# Designing a minibinder against outer membrane protein F

The target is outer membrane protein F from Enterobacteriaceae.

Target sequence: MNKLGDGYGDNAEVWSLAAKYDANNIYAAMMYGETRNMTVLANDHFANKTQNFEAVVQYQFDFGLRPSLGYVYSKGKDLYARNGHKGVDADRVNYIEVGTWYYFNKNMNVYTAYKFNLLDKDDAAITDAATDDQFAVGIVYQF

Starting binder: GKELVIQVVFREDDDGNLHIYIFIRDSDGNTLYIYIYYDNDTGDVTVDVYENDEAREKESQFPPPRSYN

The predicted pose of the binder on its target:
Amino acid sequence: MNKLGDGYGDNAEVWSLAAKYDANNIYAAMMYGETRNMTVLANDHFANKTQNFEAVVQYQFDFGLRPSLGYVYSKGKDLYARNGHKGVDADRVNYIEVGTWYYFNKNMNVYTAYKFNLLDKDDAAITDAATDDQFAVGIVYQF
Amino acid sequence: GKELVIQVVFREDDDGNLHIYIFIRDSDGNTLYIYIYYDNDTGDVTVDVYENDEAREKESQFPPPRSYN
Repeated sequence: MNKLGDGYGDNAEVWSLAAKYDANNIYAAMMYGETRNMTVLANDHFANKTQNFEAVVQYQFDFGLRPSLGYVYSKGKDLYARNGHKGVDADRVNYIEVGTWYYFNKNMNVYTAYKFNLLDKDDAAITDAATDDQFAVGIVYQF
Repeated sequence: GKELVIQVVFREDDDGNLHIYIFIRDSDGNTLYIYIYYDNDTGDVTVDVYENDEAREKESQFPPPRSYN
């Protein structure tokens, strides 16, 4: 995920703060973090700084259903900065994800999820990011 | 234990074209990525297949919900 990259700035830096709760069939977690000189944009340029937030909450029903609600946000700061020229700020990622796992037994589960893309088209034009929604299904078979 | 993971992701772009990403991965990390593109203007379908390094890289862009932490 975090890849070392070149951009304006002296050194690659990353920090984050996270908290989670995983008990009573509830999983909830959040993270806030910042990166410097590490994040690659969709167009293979580097973001000098990013501010990132993630949160998720899930509940495990005894009959096997595990709904999930998540949010992911990332802002790129000082994008495309060059010596003598300030960059611009633009959001890179902004979505809500709603989905669920279903556990049939110890050997098999499926999931489905829908990602609502909230990214502003003006920001996406700057960061060269996609703005369309996504629908996913998955199967995990363990044997 | 061993495992097999299959994931399919669908998206529709602004021009109405359909993009389908299929990932098949085993417990050793061998990964197959099948990309299907439907051109809404012509009705043409293209299929591309990738393996392992390229497939794992693309799969990392579509994490399941619990992968946030």

All structures here are computed, and each outcome is a prediction from the modelled interface rather than a measurement.

1. Val5→Tyr + Pro65→Arg in the binder is predicted to impair binding, so the starting design remains the incumbent. Tyr5 keeps valine's contact with target Val140 and adds a hydrogen bond to target Tyr111. Arg65 lies where proline did, against the target's Glu97, Trp101 and Tyr111, and forms a salt bridge with the glutamate. However, binder Pro64 leaves both aromatic rings, suggesting that the new polar bonds may not repay a disturbed loop.

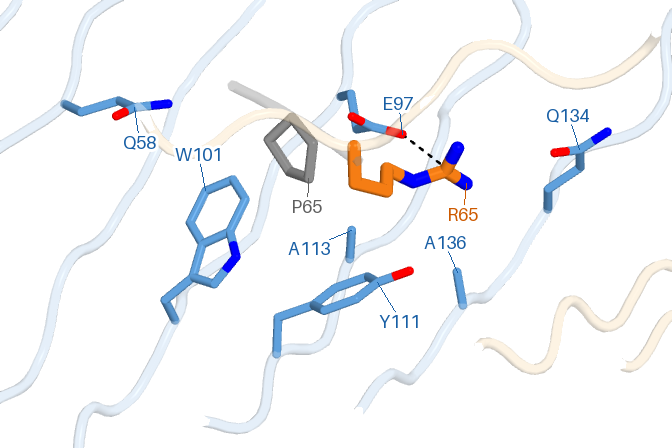
Pro65→Arg near target Glu97, Trp101 and Tyr111, with the old side chain gray, the new one orange and target residues blue. Only one of the repeated predictions is pictured each time, with dashes for its possible hydrogen bonds; some don't hold up in repeat predictions, and the text doesn't count them.

2. Glu57→Ser + Pro64→Leu leaves predicted affinity about the same and is not kept. Position 57, on the binder's helix, has no lasting contact with the target in either form. Leu64 holds on to target Tyr111 but gives up target Trp101, so that part of proline's packing looks dispensable.

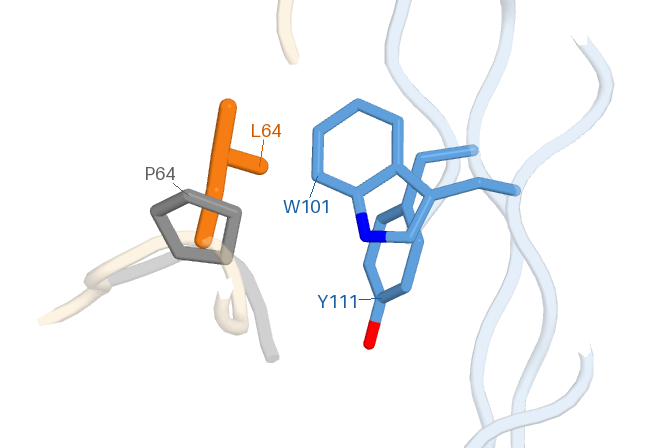
Pro64→Leu beside target Trp101 and Tyr111.

3. Arg11→Lys + Pro63→Ala comes out behind in the prediction. Lys11 rests against target Asp132 and Gln134 but lacks arginine's salt bridge to the aspartate, and binder Asp14 now lies near that same negative charge. Position 63 stays off the interface. The likeliest explanation is that arginine's longer, forked side chain pairs with the carboxylate in a way lysine does not here.

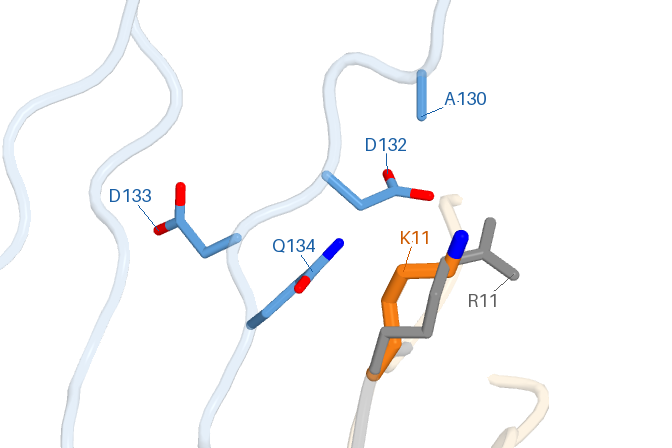
Arg11→Lys with target Asp132, Asp133 and Gln134.

4. With Lys2→Leu + Pro65→Leu, predicted affinity decreases. Position 2 retains both its backbone hydrogen bond and its packing with target Phe143. Leu65, though, abandons the target's Glu97, Trp101 and Tyr111 for its Ala113, Lys115, Gln134 and Ala136, and binder Pro64 loses its aromatic partners. Proline restricts the backbone, so removing it plausibly lets the loop settle somewhere less favorable.

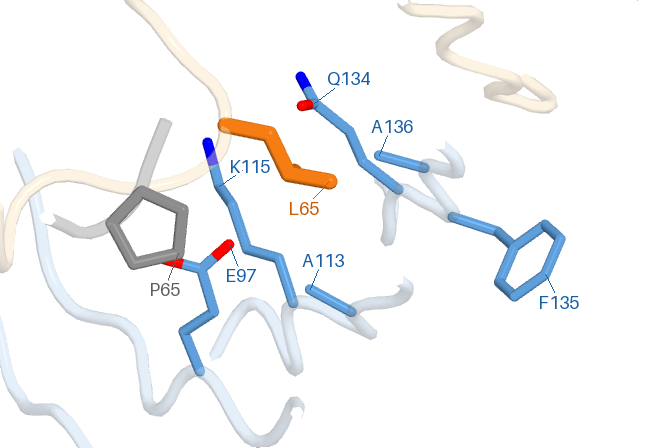
Pro65→Leu near target Ala113, Lys115 and Gln134, with the old binder laid onto the new pose.

5. Gln7→Phe + Glu12→Phe is expected to give a weaker binder. Gln7 both leans on target Tyr111 and hydrogen-bonds to it, whereas phenylalanine can supply only the packing. Binder Pro64 also comes away from target Trp101 and Tyr111. Position 12 merely grazes the target around Asp132 before and after, so its new ring appears to offer little compensation.

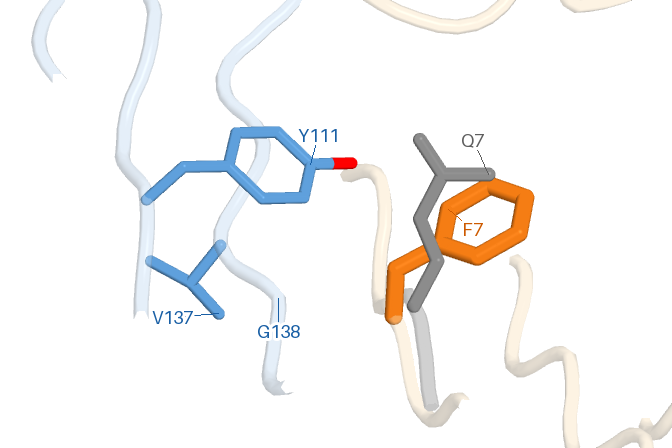
Gln7→Phe with target Tyr111, Val137 and Gly138.

6. Val5→Leu + Val8→Ile finishes level with the incumbent in the prediction and is set aside. Leu5 still meets target Val140, and Ile8 preserves the backbone hydrogen bond and packing with target Val137. Both slightly larger aliphatic side chains seem to fit, but neither finds a new partner.

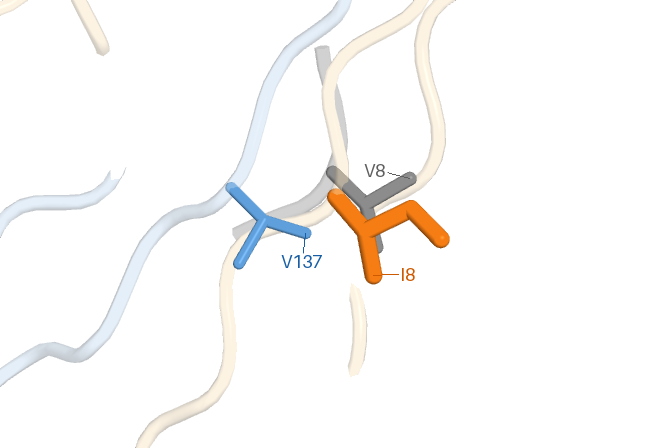
Val8→Ile next to target Val137.

7. Predicted affinity falls with Glu3→Asp + Phe62→Tyr. Glu3 lies against target Gln142 and hydrogen-bonds to it, while aspartate, a methylene shorter, hardly reaches it. Tyr62 sits on target Gln134 as phenylalanine did. The contacts point to lost reach at position 3, although a cost from the added hydroxyl cannot be excluded.

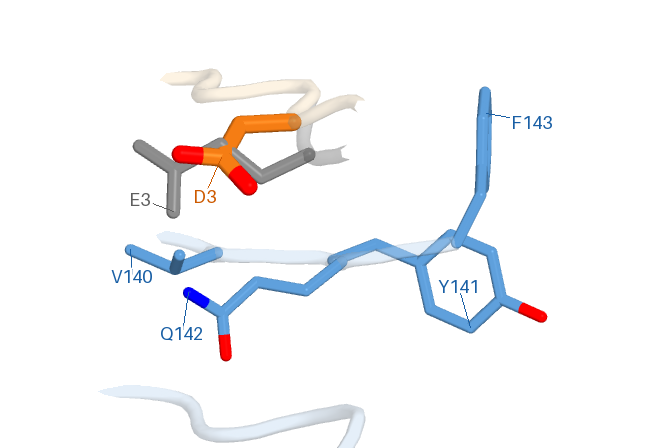
Glu3→Asp near target Tyr141 and Gln142.

8. Leu4→Ala + Arg66→Asn is predicted to weaken binding. Ala4 maintains the backbone hydrogen bond to target Tyr141. Binder Arg66 only brushes target Gln58 and Trp101, whereas asparagine hydrogen-bonds to the first and packs against the second. These contacts do not explain the decline; alanine's lower preference for β-strands is one possibility.

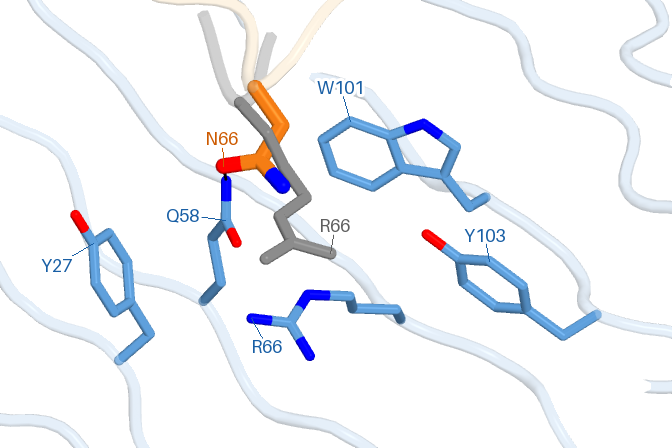
Binder Arg66→Asn among target Tyr27, Gln58 and Trp101.

9. Glu57→Arg + Arg66→Gln makes no appreciable difference to predicted binding, and the incumbent stays. Reversing the charge at position 57 brings the helix residue no steady partner on the target. Gln66 gains a hydrogen bond from its backbone to target Gln58, which needs no particular side chain and brings no evident benefit.

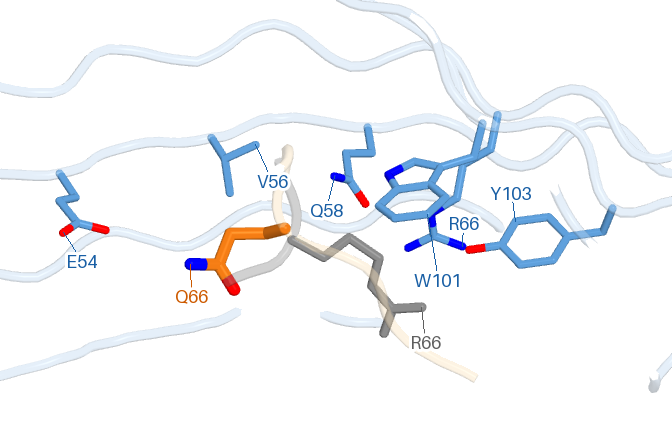
Binder Arg66→Gln with target Val56, Gln58 and Trp101.

10. Asp14→Thr + Arg66→Gln roughly ties in the prediction and is not carried forward. Thr14 loses the aspartate's salt bridge to target Lys121, while Gln66 hydrogen-bonds to target Tyr27 and, through its backbone, to target Gln58. Either the gains offset the loss or none of these interactions matters much.

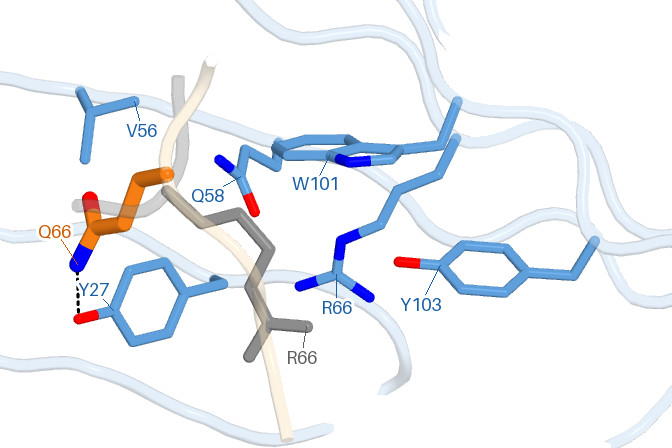
Binder Arg66→Gln beside target Tyr27 and Gln58.

11. A weaker binder is expected from Pro65→Gln + Arg66→Tyr. The binder shifts on the target, and position 65 trades target Glu97, Trp101 and Tyr111 for packing and a hydrogen bond with target Gln134. Tyr66 bonds to that glutamine's backbone and lies across the target's Glu97, Ala113, Lys115 and Ala136. Meanwhile binder Phe62 and Pro64 lose their packing, so the rearrangement seems to cost more than it brings.

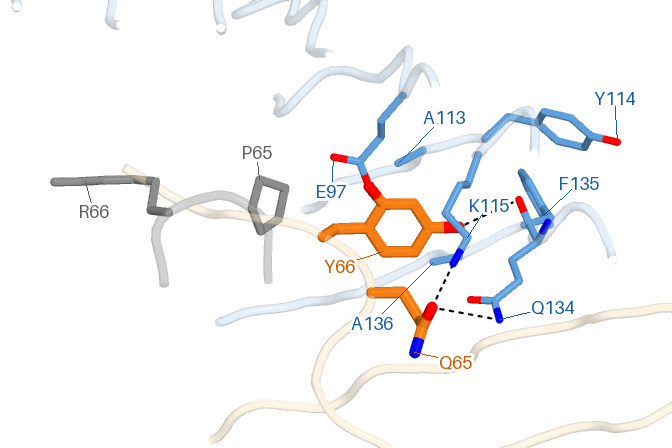
Pro65→Gln + Arg66→Tyr near target Glu97, Lys115 and Gln134, with the old binder superposed on the new pose.

12. Glu3→Phe + Tyr68→Phe comes out ahead in the prediction and becomes the incumbent. Phe3 gives up the hydrogen bond to target Gln142 but stays packed against it, which, taken with round 7, suggests that reach matters more than polarity. Tyr68 has no stable contact, whereas Phe68 settles on the target's Ala29, Met30, Met31 and Glu54, a largely nonpolar patch that may suit a ring without a hydroxyl. Binder Arg11 also picks up target Gln134. Neither swap can be credited alone.

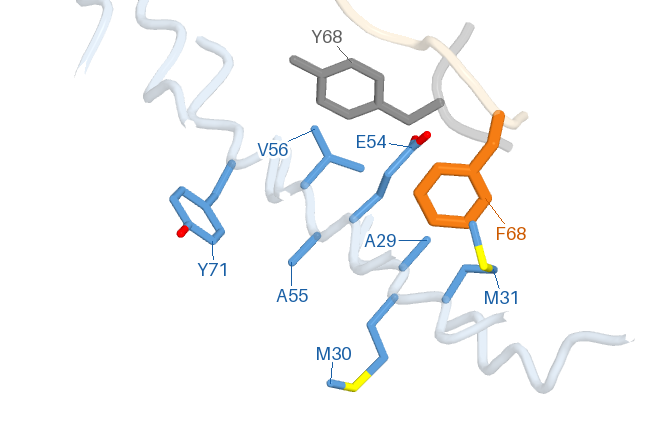
Tyr68→Phe with target Ala29, Met30, Met31 and Glu54.

13. With Phe62→Leu + Arg66→Leu, predicted affinity decreases sharply. Leu62 loses the ring's contact with target Gln134. In the incumbent, binder Arg66 touches target Gln58 near the target's own Arg66; leucine removes that like-charge pairing but moves to the target's Glu97, Tyr111 and Ala113. Binder Pro64 loses both aromatic contacts, and binder Pro65 leaves target Trp101. Leucine may be competing with the prolines for the same surface.

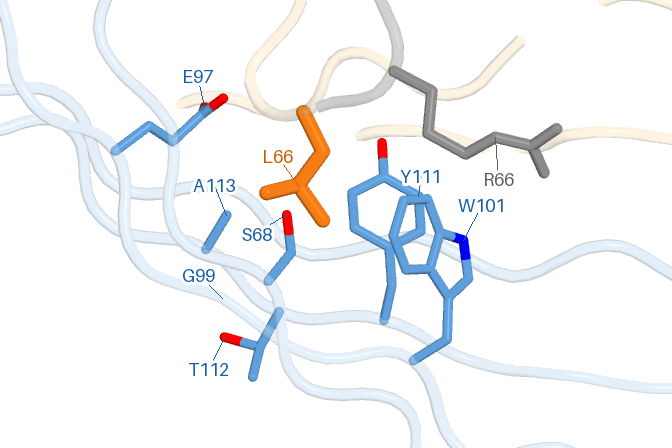
Binder Arg66→Leu near target Glu97, Tyr111 and Ala113, with the old binder overlaid on the new pose.

14. Val5→Phe + Asp14→Gln is predicted to improve binding, and both swaps join the incumbent. Phe5 keeps target Val140 and also reaches target Tyr111, which neither valine nor leucine does. Tyrosine reaches it too in round 1, but the accompanying loss of Pro65 may have masked any benefit. Gln14 drops the salt bridge to target Lys121, while the backbones of binder Pro65 and Arg66 exchange packing for hydrogen bonds with target Trp101 and Gln58, respectively. The larger ring is a plausible source of the gain, though it is not tested alone.

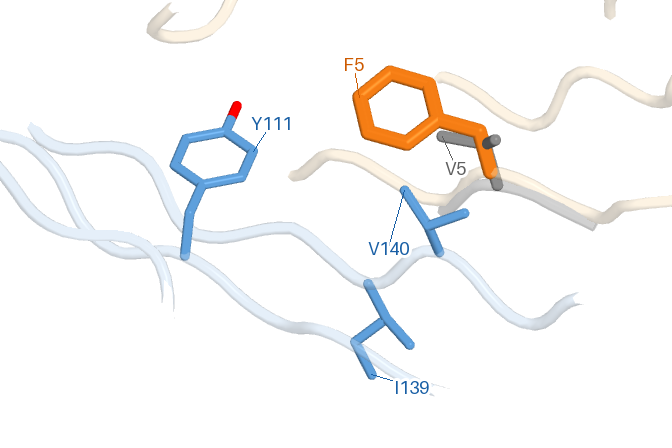
Val5→Phe with target Tyr111, Ile139 and Val140.

15. Ile6→Tyr + Pro64→Tyr falls far behind in the prediction. Tyr6 preserves the backbone hydrogen bond to target Ile139, but Tyr64 only skims target Tyr111, where proline was packed. Nearby, binder Phe62 leaves target Gln134, binder Pro65 loses its bond to target Trp101, and binder Arg66 leaves target Tyr27. This looks like a loosened loop, though replacing a strand-favoring isoleucine may contribute.

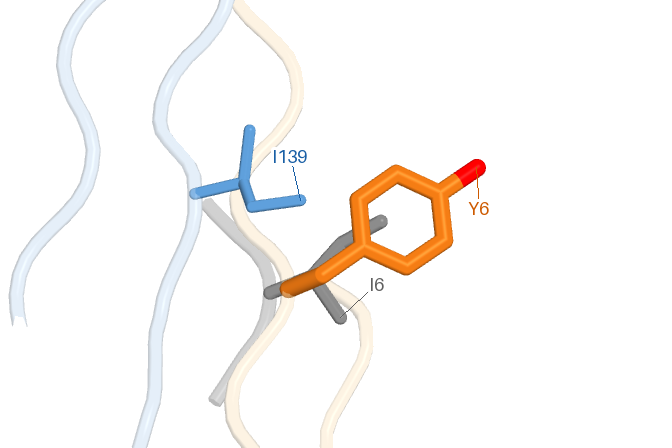
Ile6→Tyr beside target Ile139.

16. Phe3→Ile + Ile6→Lys is expected to make a much weaker binder. Ile3 still meets target Gln142, and Lys6 keeps the backbone bond to target Ile139 while packing against it. Yet binder Lys2 loses its backbone pairing with target Phe143, and binder Pro65 and Arg66 lose their hydrogen bonds to target Trp101. A charge beside a hydrophobic side chain is probably unfavorable, but the two swaps cannot be separated.

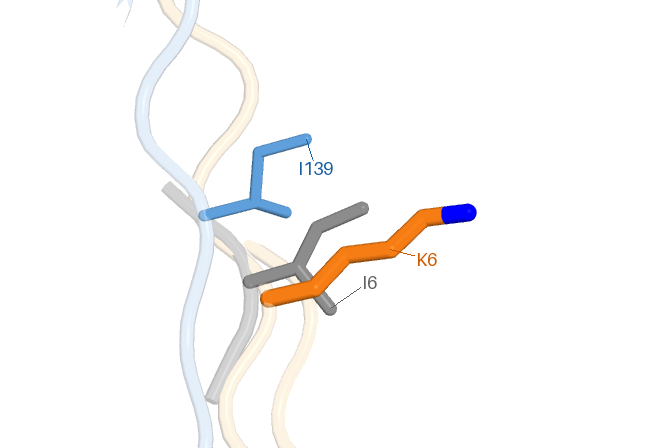
Ile6→Lys beside target Ile139.

The best design is the incumbent from round 14, carrying Glu3→Phe + Val5→Phe + Asp14→Gln + Tyr68→Phe. It is expected to be a stronger binder than the start, and its interface is modelled with confidence.

Final binder: GKFLFIQVVFREDQDGNLHIYIFIRDSDGNTLYIYIYYDNDTGDVTVDVYENDEAREKESQFPPPRSFN

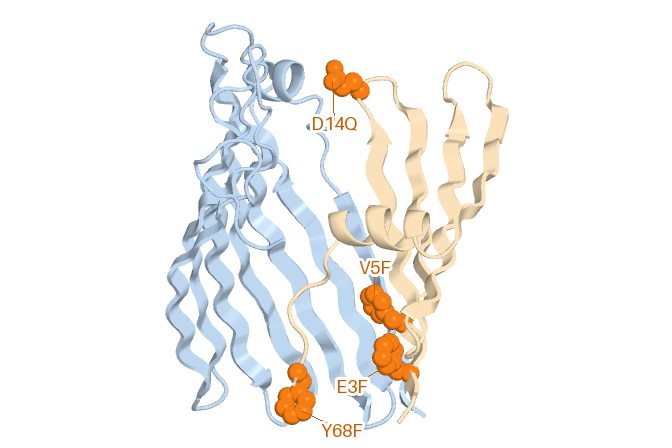
The final complex, with the target pale blue, the binder pale orange and side chains that differ from the start as orange spheres.

The predictions favor a binder that pairs a strand with the target's last strand: binder positions 2, 4, 6, 8 and 10 bond backbone to backbone with target Phe143, Tyr141, Ile139, Val137 and Phe135. Hydrophobic, strand-forming residues appear to suit positions 4, 6 and 8. Along the same binder strand, the preferred choices are phenylalanine at 3 to reach target Gln142, phenylalanine at 5 to span target Tyr111 and Val140, glutamine at 7 to hydrogen-bond to that tyrosine, and arginine at 11 to pair with target Asp132.

The models also favor keeping the binder loop's Phe62, Pro64 and Pro65 over the target's Gln134, Tyr111 and Trp101. In the final model, binder Arg66 forms a salt bridge with target Asp22, and binder Phe68 rests on target Tyr103, so its round 12 patch is not a fixed site. Binder positions 14 and 57 seem tolerant. Because swaps came in pairs, the cautions are inferences: avoid replacing Pro65, shortening positions 3, 4 or 11, placing lysine or tyrosine at 6, and gaining new loop contacts at the price of unseating the prolines.